# Exploring mutations in a minibinder against an Activator of Hsp90 ATPase homologue

The target is the Activator of Hsp90 ATPase homologue 1/2-like C-terminal domain-containing protein from Bacteroidota.

Target sequence: MVMNFSVSETFPASSQDIYNAWLDGASHSLMTGSNATAGNNVGDSFTSFDEYAWGKNLELVPNEKIVQSWRTTEFSDKEEDSIIEVLFEENGEFTKVIINHSKLPPHGNTYNQGWIDYYFEPMQDYFKLKKP

Starting binder sequence: QEEAEELFIDVVEPMFKAFMKTYRKFRILYSRASSRERKKYDPYYAALSENYKGFFKFVIRLKARAKFLKKKKKKQ

Structure prediction before any mutation:
């Protein structure tokens, strides 16, 4: 049995800035406060939170959508990668970021709060500080 | 015992989040500093980075333990 969920938050940044930061290792690292690696092409690998999580870019629509495979050290060898779909809905000076997380293992629901605590909260701080 | 472990993560995780907030701010300021300024802070940055990594791993293990104990309790 697999689990799915959706979380969203709004940020004071353009969809382009958030999209680019997500796919750039240095910016992703500053955005979350952890160490990350990334690439901006389909098939490129990424890591986040000091290799706690990792995956590959599956589909990229510039400034609109990022689809990545996603797994952590808590996934067993028998568990397939989950999928994240990151959507950007820009409105004025703000962008709503929606994360649709699917193909999660049966007890993967705790990642819901993890996106809020370890991505959305630090992203608010990051984009506020980055704003000129 | 199990309630105490759940209460411990409820205390420990907010402490880690507070640390992360300060650490993130330091990393941003460090990234904008000159190379001479960075050299002054490199030993402190190295120490903070190691502490962050250890703390994060500890919180993850603690949350996994708390989740395991909750499942065991519900099987009564």
């Amino acid at each position: 049995m697999v689990m799915n969920f959706s979380v969203s938050e709004t940020f004071p940044a353009s969809s382009q800035d958030i999209y680019n930061a997500w796919l750039d290792g240095a910016s992703h690292s500053l955005m979350t406060g952890s160490n990350a690696t990334a690439g901006n092409n389909v098939g490129d690998s990424f890591t986040s939170f000091d290799e706690y999580a990792w995956g590959k870019n599956l589909e990229l629509v510039p400034n609109e959508k990022i689809v990545q495979s996603w797994r952590t050290t808590e996934f067993s060898d028998k568990e397939e990668d989950s999928i994240i779909e990151v959507l950007f809905e820009e409105n004025g000076e703000f962008t709503k970021v929606i994360i649709n997380h699917s193909k999660l293992p049966p007890h993967g629901n705790t990642y819901n709060q993890g996106w809020i605590d370890y991505y959305f909260e630090p992203m608010q701080d990051y984009f506020k500080l980055k704003k000129p | 015992q199990e309630e105490a472990e759940e209460l411990f993560i409820d205390v420990v995780e907010p402490m880690f989040k507070a640390f992360m907030k300060t650490y993130r701010k330091f990393r941003i300021l460090y990234s904008r500093a000159s190379s001479r300024e960075r050299k002054k802070y490199d030993p402190y940055y190295a120490a903070l980075s190691e502490n962050y990594k250890g703390f994060f791993k500890f919180v993850i293990r603690l949350k996994a333990r708390a989740k395991f104990l909750k499942k065991k309790k519900k099987k009564q």

Every structure and outcome described here is a computed prediction, and none comes from a measurement.

## Design 1: Y23E

Following Y23E, the complex is predicted to show impaired binding relative to the starting design. Y23, in the binder's first helix, only grazes target G33, yet with glutamate there the binder can no longer be placed reliably on the target. So faint a contact does not explain the loss. Perhaps the ring supports the binder's own fold, or a negative charge is unwelcome beside the target's loop. Y23 stays.

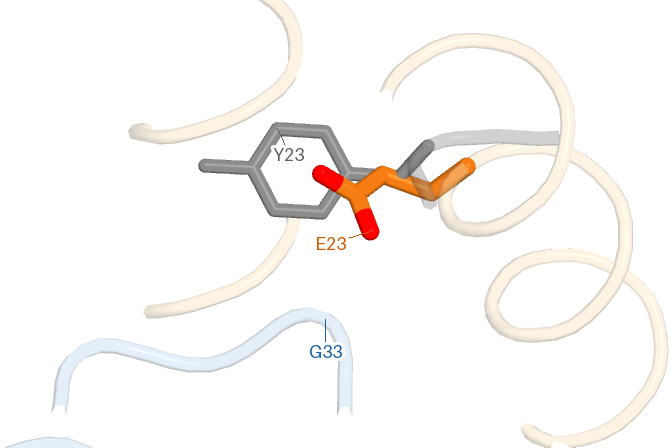
Y23E is shown near target G33, with the old side chain in gray, the new one in orange and the target in blue. Here and below, any dashes link polar atoms that lie close in one sampled model; a bond that most other predictions lack is treated as absent in the text.

## Design 2: I28M

The predicted verdict on I28M is that it is inconsequential. Binder I28, in the first helix, rests against target Y126 and L129, and methionine reaches the same residues. This hydrophobic patch on a target helix seems to accept either a branched or a flexible nonpolar side chain. The starting design remains the best so far.

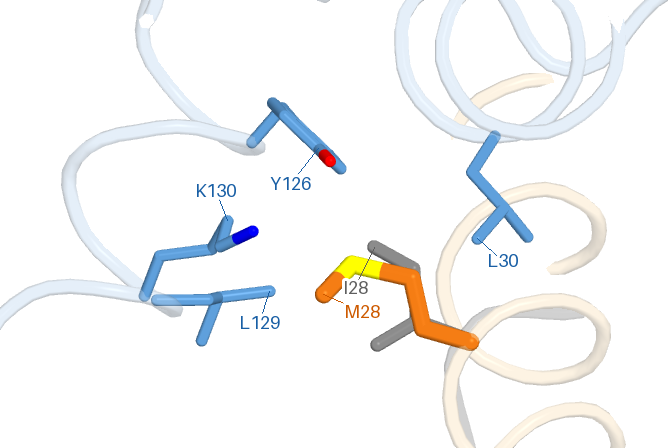
I28M is shown with target L30, Y126, L129 and K130.

## Design 3: R32A

The binder bearing R32A is expected to engage the target about as tightly as the best design so far. R32, in the first helix, brushes target L129 and K130, whereas alanine makes no lasting contact. Elsewhere, binder K67 settles against target T110. The arginine appears to contribute little, but removing it brings no clear gain, so the mutation is set aside.

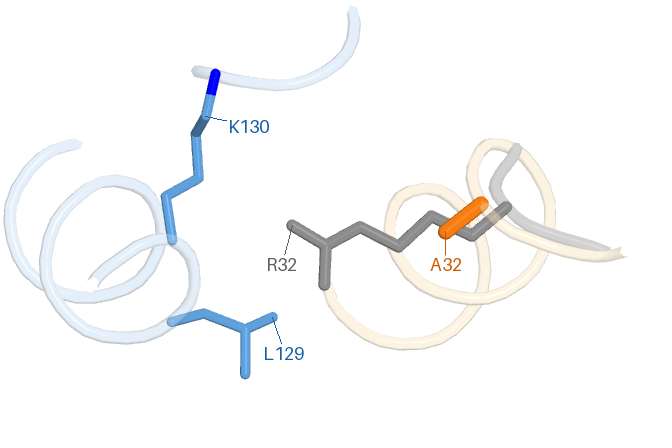
R32A is shown with target L129 and K130.

## Design 4: K17S

In the K17S variant, predicted recognition of the target is intact. K17, in the first helix, lies against target D117 and forms a salt bridge with it, and the short serine keeps neither interaction. Binder M20 also shifts its contact from target Y118 to G33. An exposed salt bridge often gives little net benefit, because both charges are already well satisfied by water, and that may be the case here. K17 is retained.

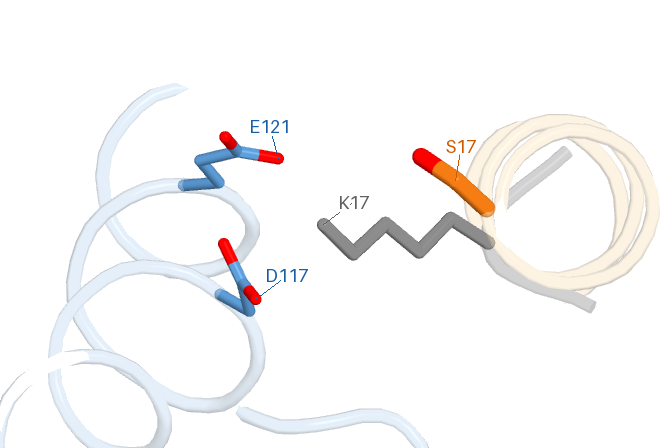
K17S is shown with target D117 and E121.

## Design 5: R32L

The likely effect of R32L is that modelled binding gets neither stronger nor weaker. Leucine gives up the arginine's glancing contact with target L129 and K130 and finds no stable replacement. Binder Y52 gains a hydrogen bond to target D50, binder M20 trades target Y118 for G33, and binder R27 stops leaning on G33. With arginine, alanine and leucine faring alike, position 32 looks peripheral. The starting design stands.

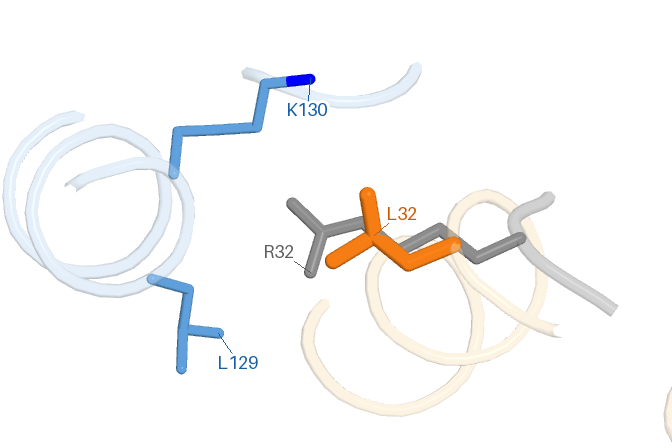
R32L is shown with target L129 and K130.

## Design 6: M20F

M20F pushes predicted binding upward. In the starting design, this first-helix methionine lies against target Y118. Phenylalanine keeps that contact and also reaches target G33 and F49. Binder K67 gains contact with target T110, while binder R24 and R27 no longer press against target T32 and G33, respectively.

Recall that in Designs 4 and 5, methionine reaches G33 only while letting go of Y118. The broad, rigid ring touches both at once, which suggests that it fills the space better, with aromatic neighbours that suit its chemistry. M20F is carried forward as the best design so far.

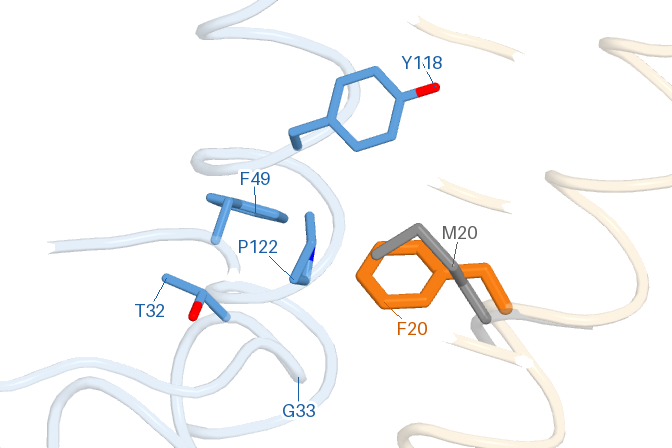
M20F is shown with target T32, G33, F49, Y118 and P122.

## Design 7: F56L

Following F56L, the complex shows greatly improved predicted binding. F56, in the binder's second helix, contacts target F49, Y52 and Y118, whereas the smaller leucine sits against F49 and D50.

The surrounding interface adjusts too. Binder E13 recovers the hydrogen bond to target Y118 seen in the starting design, and binder K25 meets target D125 as binder K21 loses a salt bridge to it. Binder Y52 moves its contact from target S34 to D50, which binder K53 no longer touches.

Losing aromatic contacts might look costly, but binder F20 now also occupies the surface formed by target F49 and Y118. One plausible reading is that a second ring crowds this area and leucine lets the helices seat better. F56L is tried only with F20 present, so its benefit may depend on that neighbour. Both mutations are carried forward.

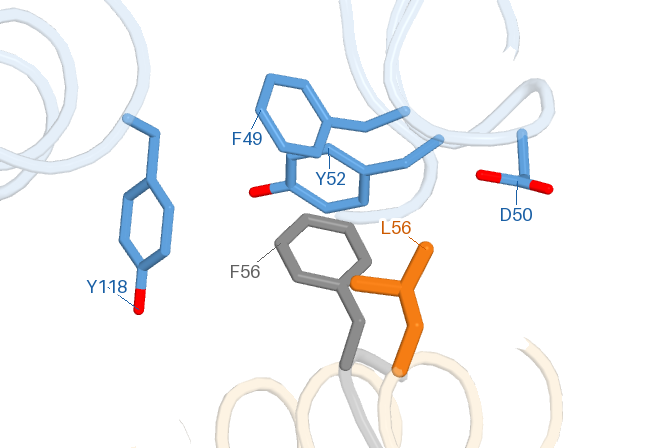
F56L is shown with target F49, D50, Y52 and Y118.

## Design 8: K67R

The computed verdict on K67R is that it is detrimental. In the best design so far, K67 of the second helix lies along target E74 and T110, forms a salt bridge with E74, and donates hydrogen bonds to T110 and the backbone of target H107. Arginine preserves the salt bridge and the T110 hydrogen bond and leans on H107, but it loses the backbone bond and the close fit along E74 and T110. Since the charge is unchanged, shape probably matters: lysine's compact ammonium tip may fit where a wide, flat guanidinium group cannot. K67 stays.

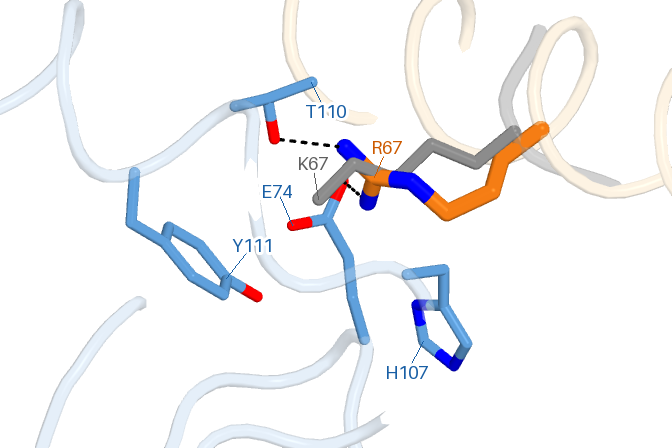
K67R is shown with target E74, H107, T110 and Y111.

## Design 9: F58K

The binder bearing F58K is predicted to hold the target about as tightly as the best design so far. Neither residue at this second-helix position makes a persistent contact with the target, which may be why such a drastic chemical change matters so little. The mutation is not kept.

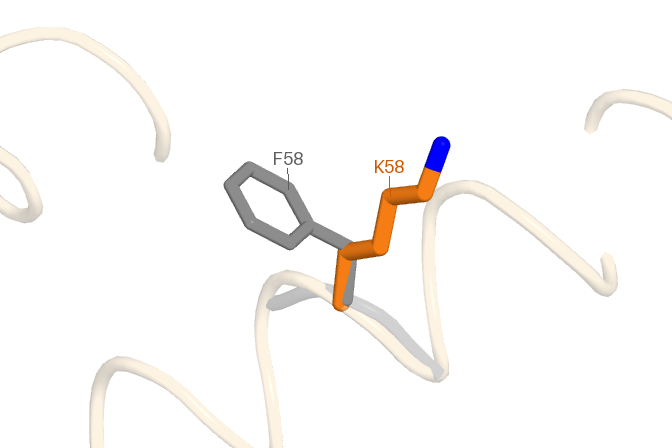
F58K is shown, with no target residue near enough to draw.

## Design 10: K63R

In the K63R variant, predicted recognition of the target is better. K63, in the second helix, forms a hydrogen bond with target Y52 and a salt bridge with target E74. Arginine retains only the salt bridge, so its own contacts do not account for the gain. One helical turn away, however, binder K67 acquires hydrogen bonds to target H107 and Y111. Arginine may therefore help indirectly, by letting that lysine settle into its polar site. K63R joins M20F and F56L in the best design so far.

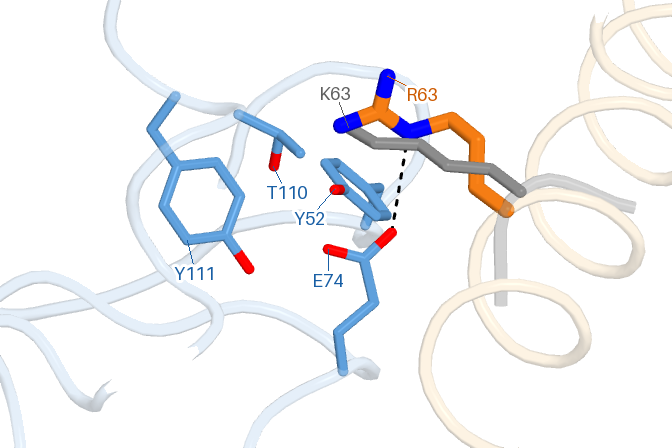
K63R is shown with target Y52, E74, T110 and Y111.

## Design 11: K67R alongside R63

The expected effect of K67R, now with R63 present, is that binding gets much weaker. Here binder K67 nestles against target E74, H107 and T110, pairs its charge with E74, and hydrogen-bonds to T110, Y111 and both the backbone and side chain of H107. Arginine keeps just the salt bridge. Binder Y52 also loses its close contact with target D50, while binder R32 gains one with target L129.

The penalty exceeds that of Design 8, plausibly because there is now a richer network to disrupt. Notice that the same conservative substitution is favored at position 63 and disfavored at 67. K67 is retained.

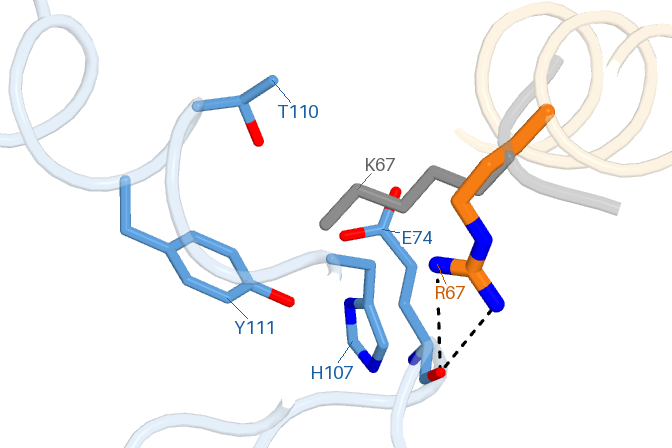
K67R is shown with target E74, H107, T110 and Y111.

## Design 12: E5Q

E5Q leaves predicted binding essentially where it is. Position 5 lies early in the binder's first helix, and neither glutamate nor glutamine engages the target consistently. Its charge seems to matter little to the interface, and E5 stays.

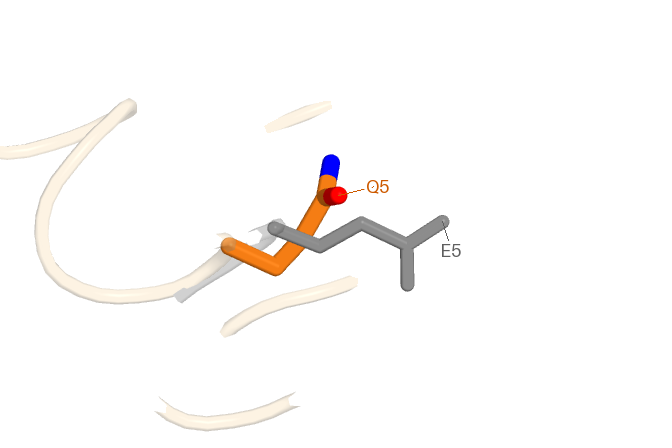
E5Q is shown, with no target residue close enough to include.

## Design 13: L56V

Following L56V, the complex is predicted to show severely impaired binding. Binder L56 fits against target F49 and D50, but the valine variant has no dependable docked arrangement, so its contacts cannot be read. Valine is shorter, branches next to the backbone and is less comfortable in a helix, so it may fail to reach the target or may unsettle the second helix. Together with Design 7, this suggests a narrow preference, with phenylalanine too bulky and valine too short. L56 stays.

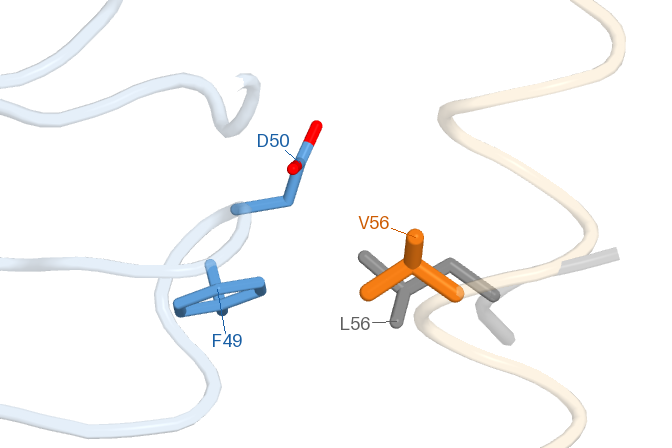
L56V is shown with target F49 and D50, with the variant laid onto the earlier design's pose.

## Design 14: T22G

The predicted verdict on T22G is that it is strongly detrimental. Neither threonine nor glycine at this first-helix position maintains contact with the target, yet distant binder K67 loses its hydrogen bonds to the side chains of target H107 and Y111. Glycine's flexible backbone tends to destabilize helices, so a reasonable inference is that the mutation loosens the scaffold that positions the interface. T22 is kept.

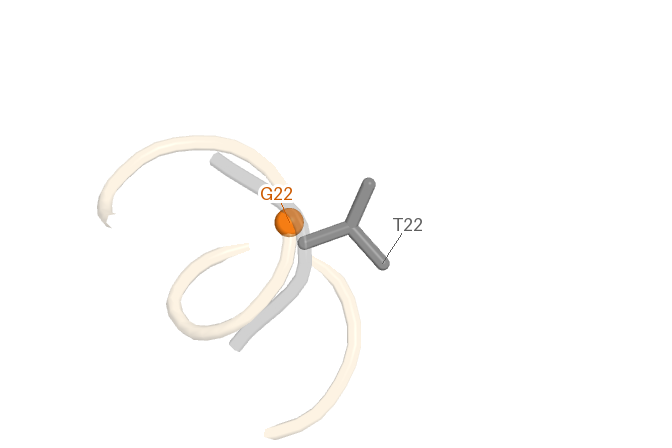
T22G is shown, with no target residue near enough to appear.

## Design 15: I60V

The binder bearing I60V is computed to engage the target about as tightly as the best design so far. Both isoleucine and valine reach from the second helix to rest on target Y52. This contact apparently tolerates a side chain one carbon smaller, unlike the one at position 56. With no clear gain, I60 stays.

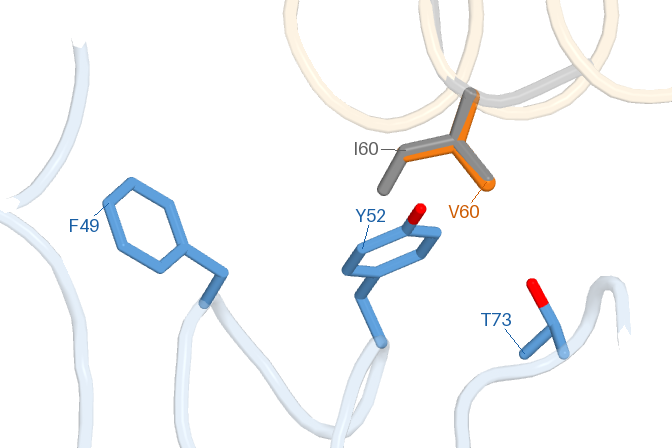
I60V is shown with target F49, Y52 and T73.

## Design 16: R27F

In the R27F variant, predicted recognition of the target is far poorer. R27, in the first helix, hydrogen-bonds to the backbone of target G33 and S34. With phenylalanine, no trustworthy binding arrangement emerges. A loop's exposed carbonyl groups welcome hydrogen-bond donors, which arginine supplies and phenylalanine lacks, so the mutation probably removes a polar anchor. It is not kept.

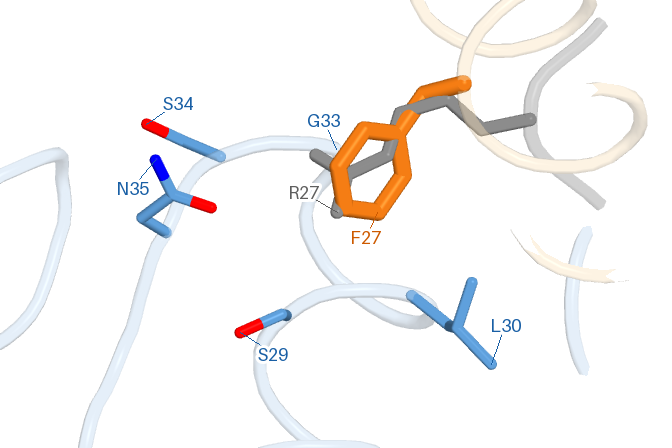
R27F is shown with target S29, L30, G33, S34 and N35.

## The final design

The best design overall is Design 10, which carries M20F, F56L and K63R. It is predicted to bind far better than the starting design, and its interface is modelled with confidence.

Final binder sequence: QEEAEELFIDVVEPMFKAFFKTYRKFRILYSRASSRERKKYDPYYAALSENYKGFLKFVIRLRARAKFLKKKKKKQ

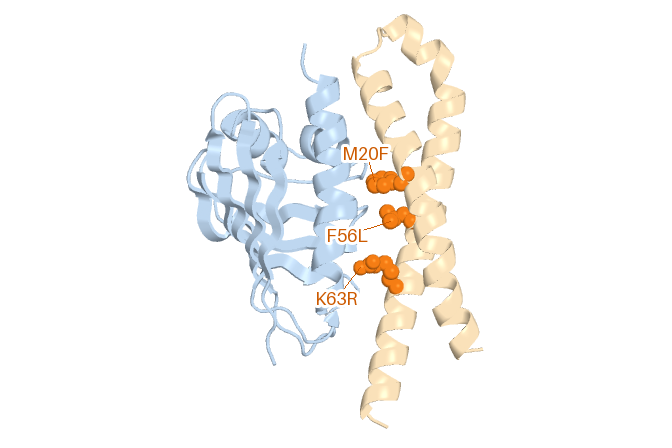
The whole final complex is shown with the target in pale blue, the binder in pale orange and the side chains that differ from the start as orange spheres.

## What this target wants from a binder

The predictions favor a well-fitted hydrophobic centre around target F49 and Y118, with an aromatic ring at binder position 20 and leucine at 56, supported by binder F16. Nonpolar contacts farther out are more forgiving: position 28 accepts isoleucine or methionine against target Y126 and L129, and position 60 accepts isoleucine or valine against target Y52.

Around that centre, they favor specific polar side chains. Arginine at 27 bonds to the backbone of target G33 and S34, arginine at 63 pairs with target E74, and lysine at 67 fits among target E74, H107, T110 and Y111. The substitutions tried at binder positions 5, 17, 32 and 58 make little predicted difference, even where a salt bridge is lost.

The predictions argue against valine at 56, phenylalanine at 56 alongside F20, arginine at 67 and phenylalanine at 27. They also disfavor glycine at 22 and glutamate at 23, positions that have little or no contact with the target but may help hold the binding surface in shape.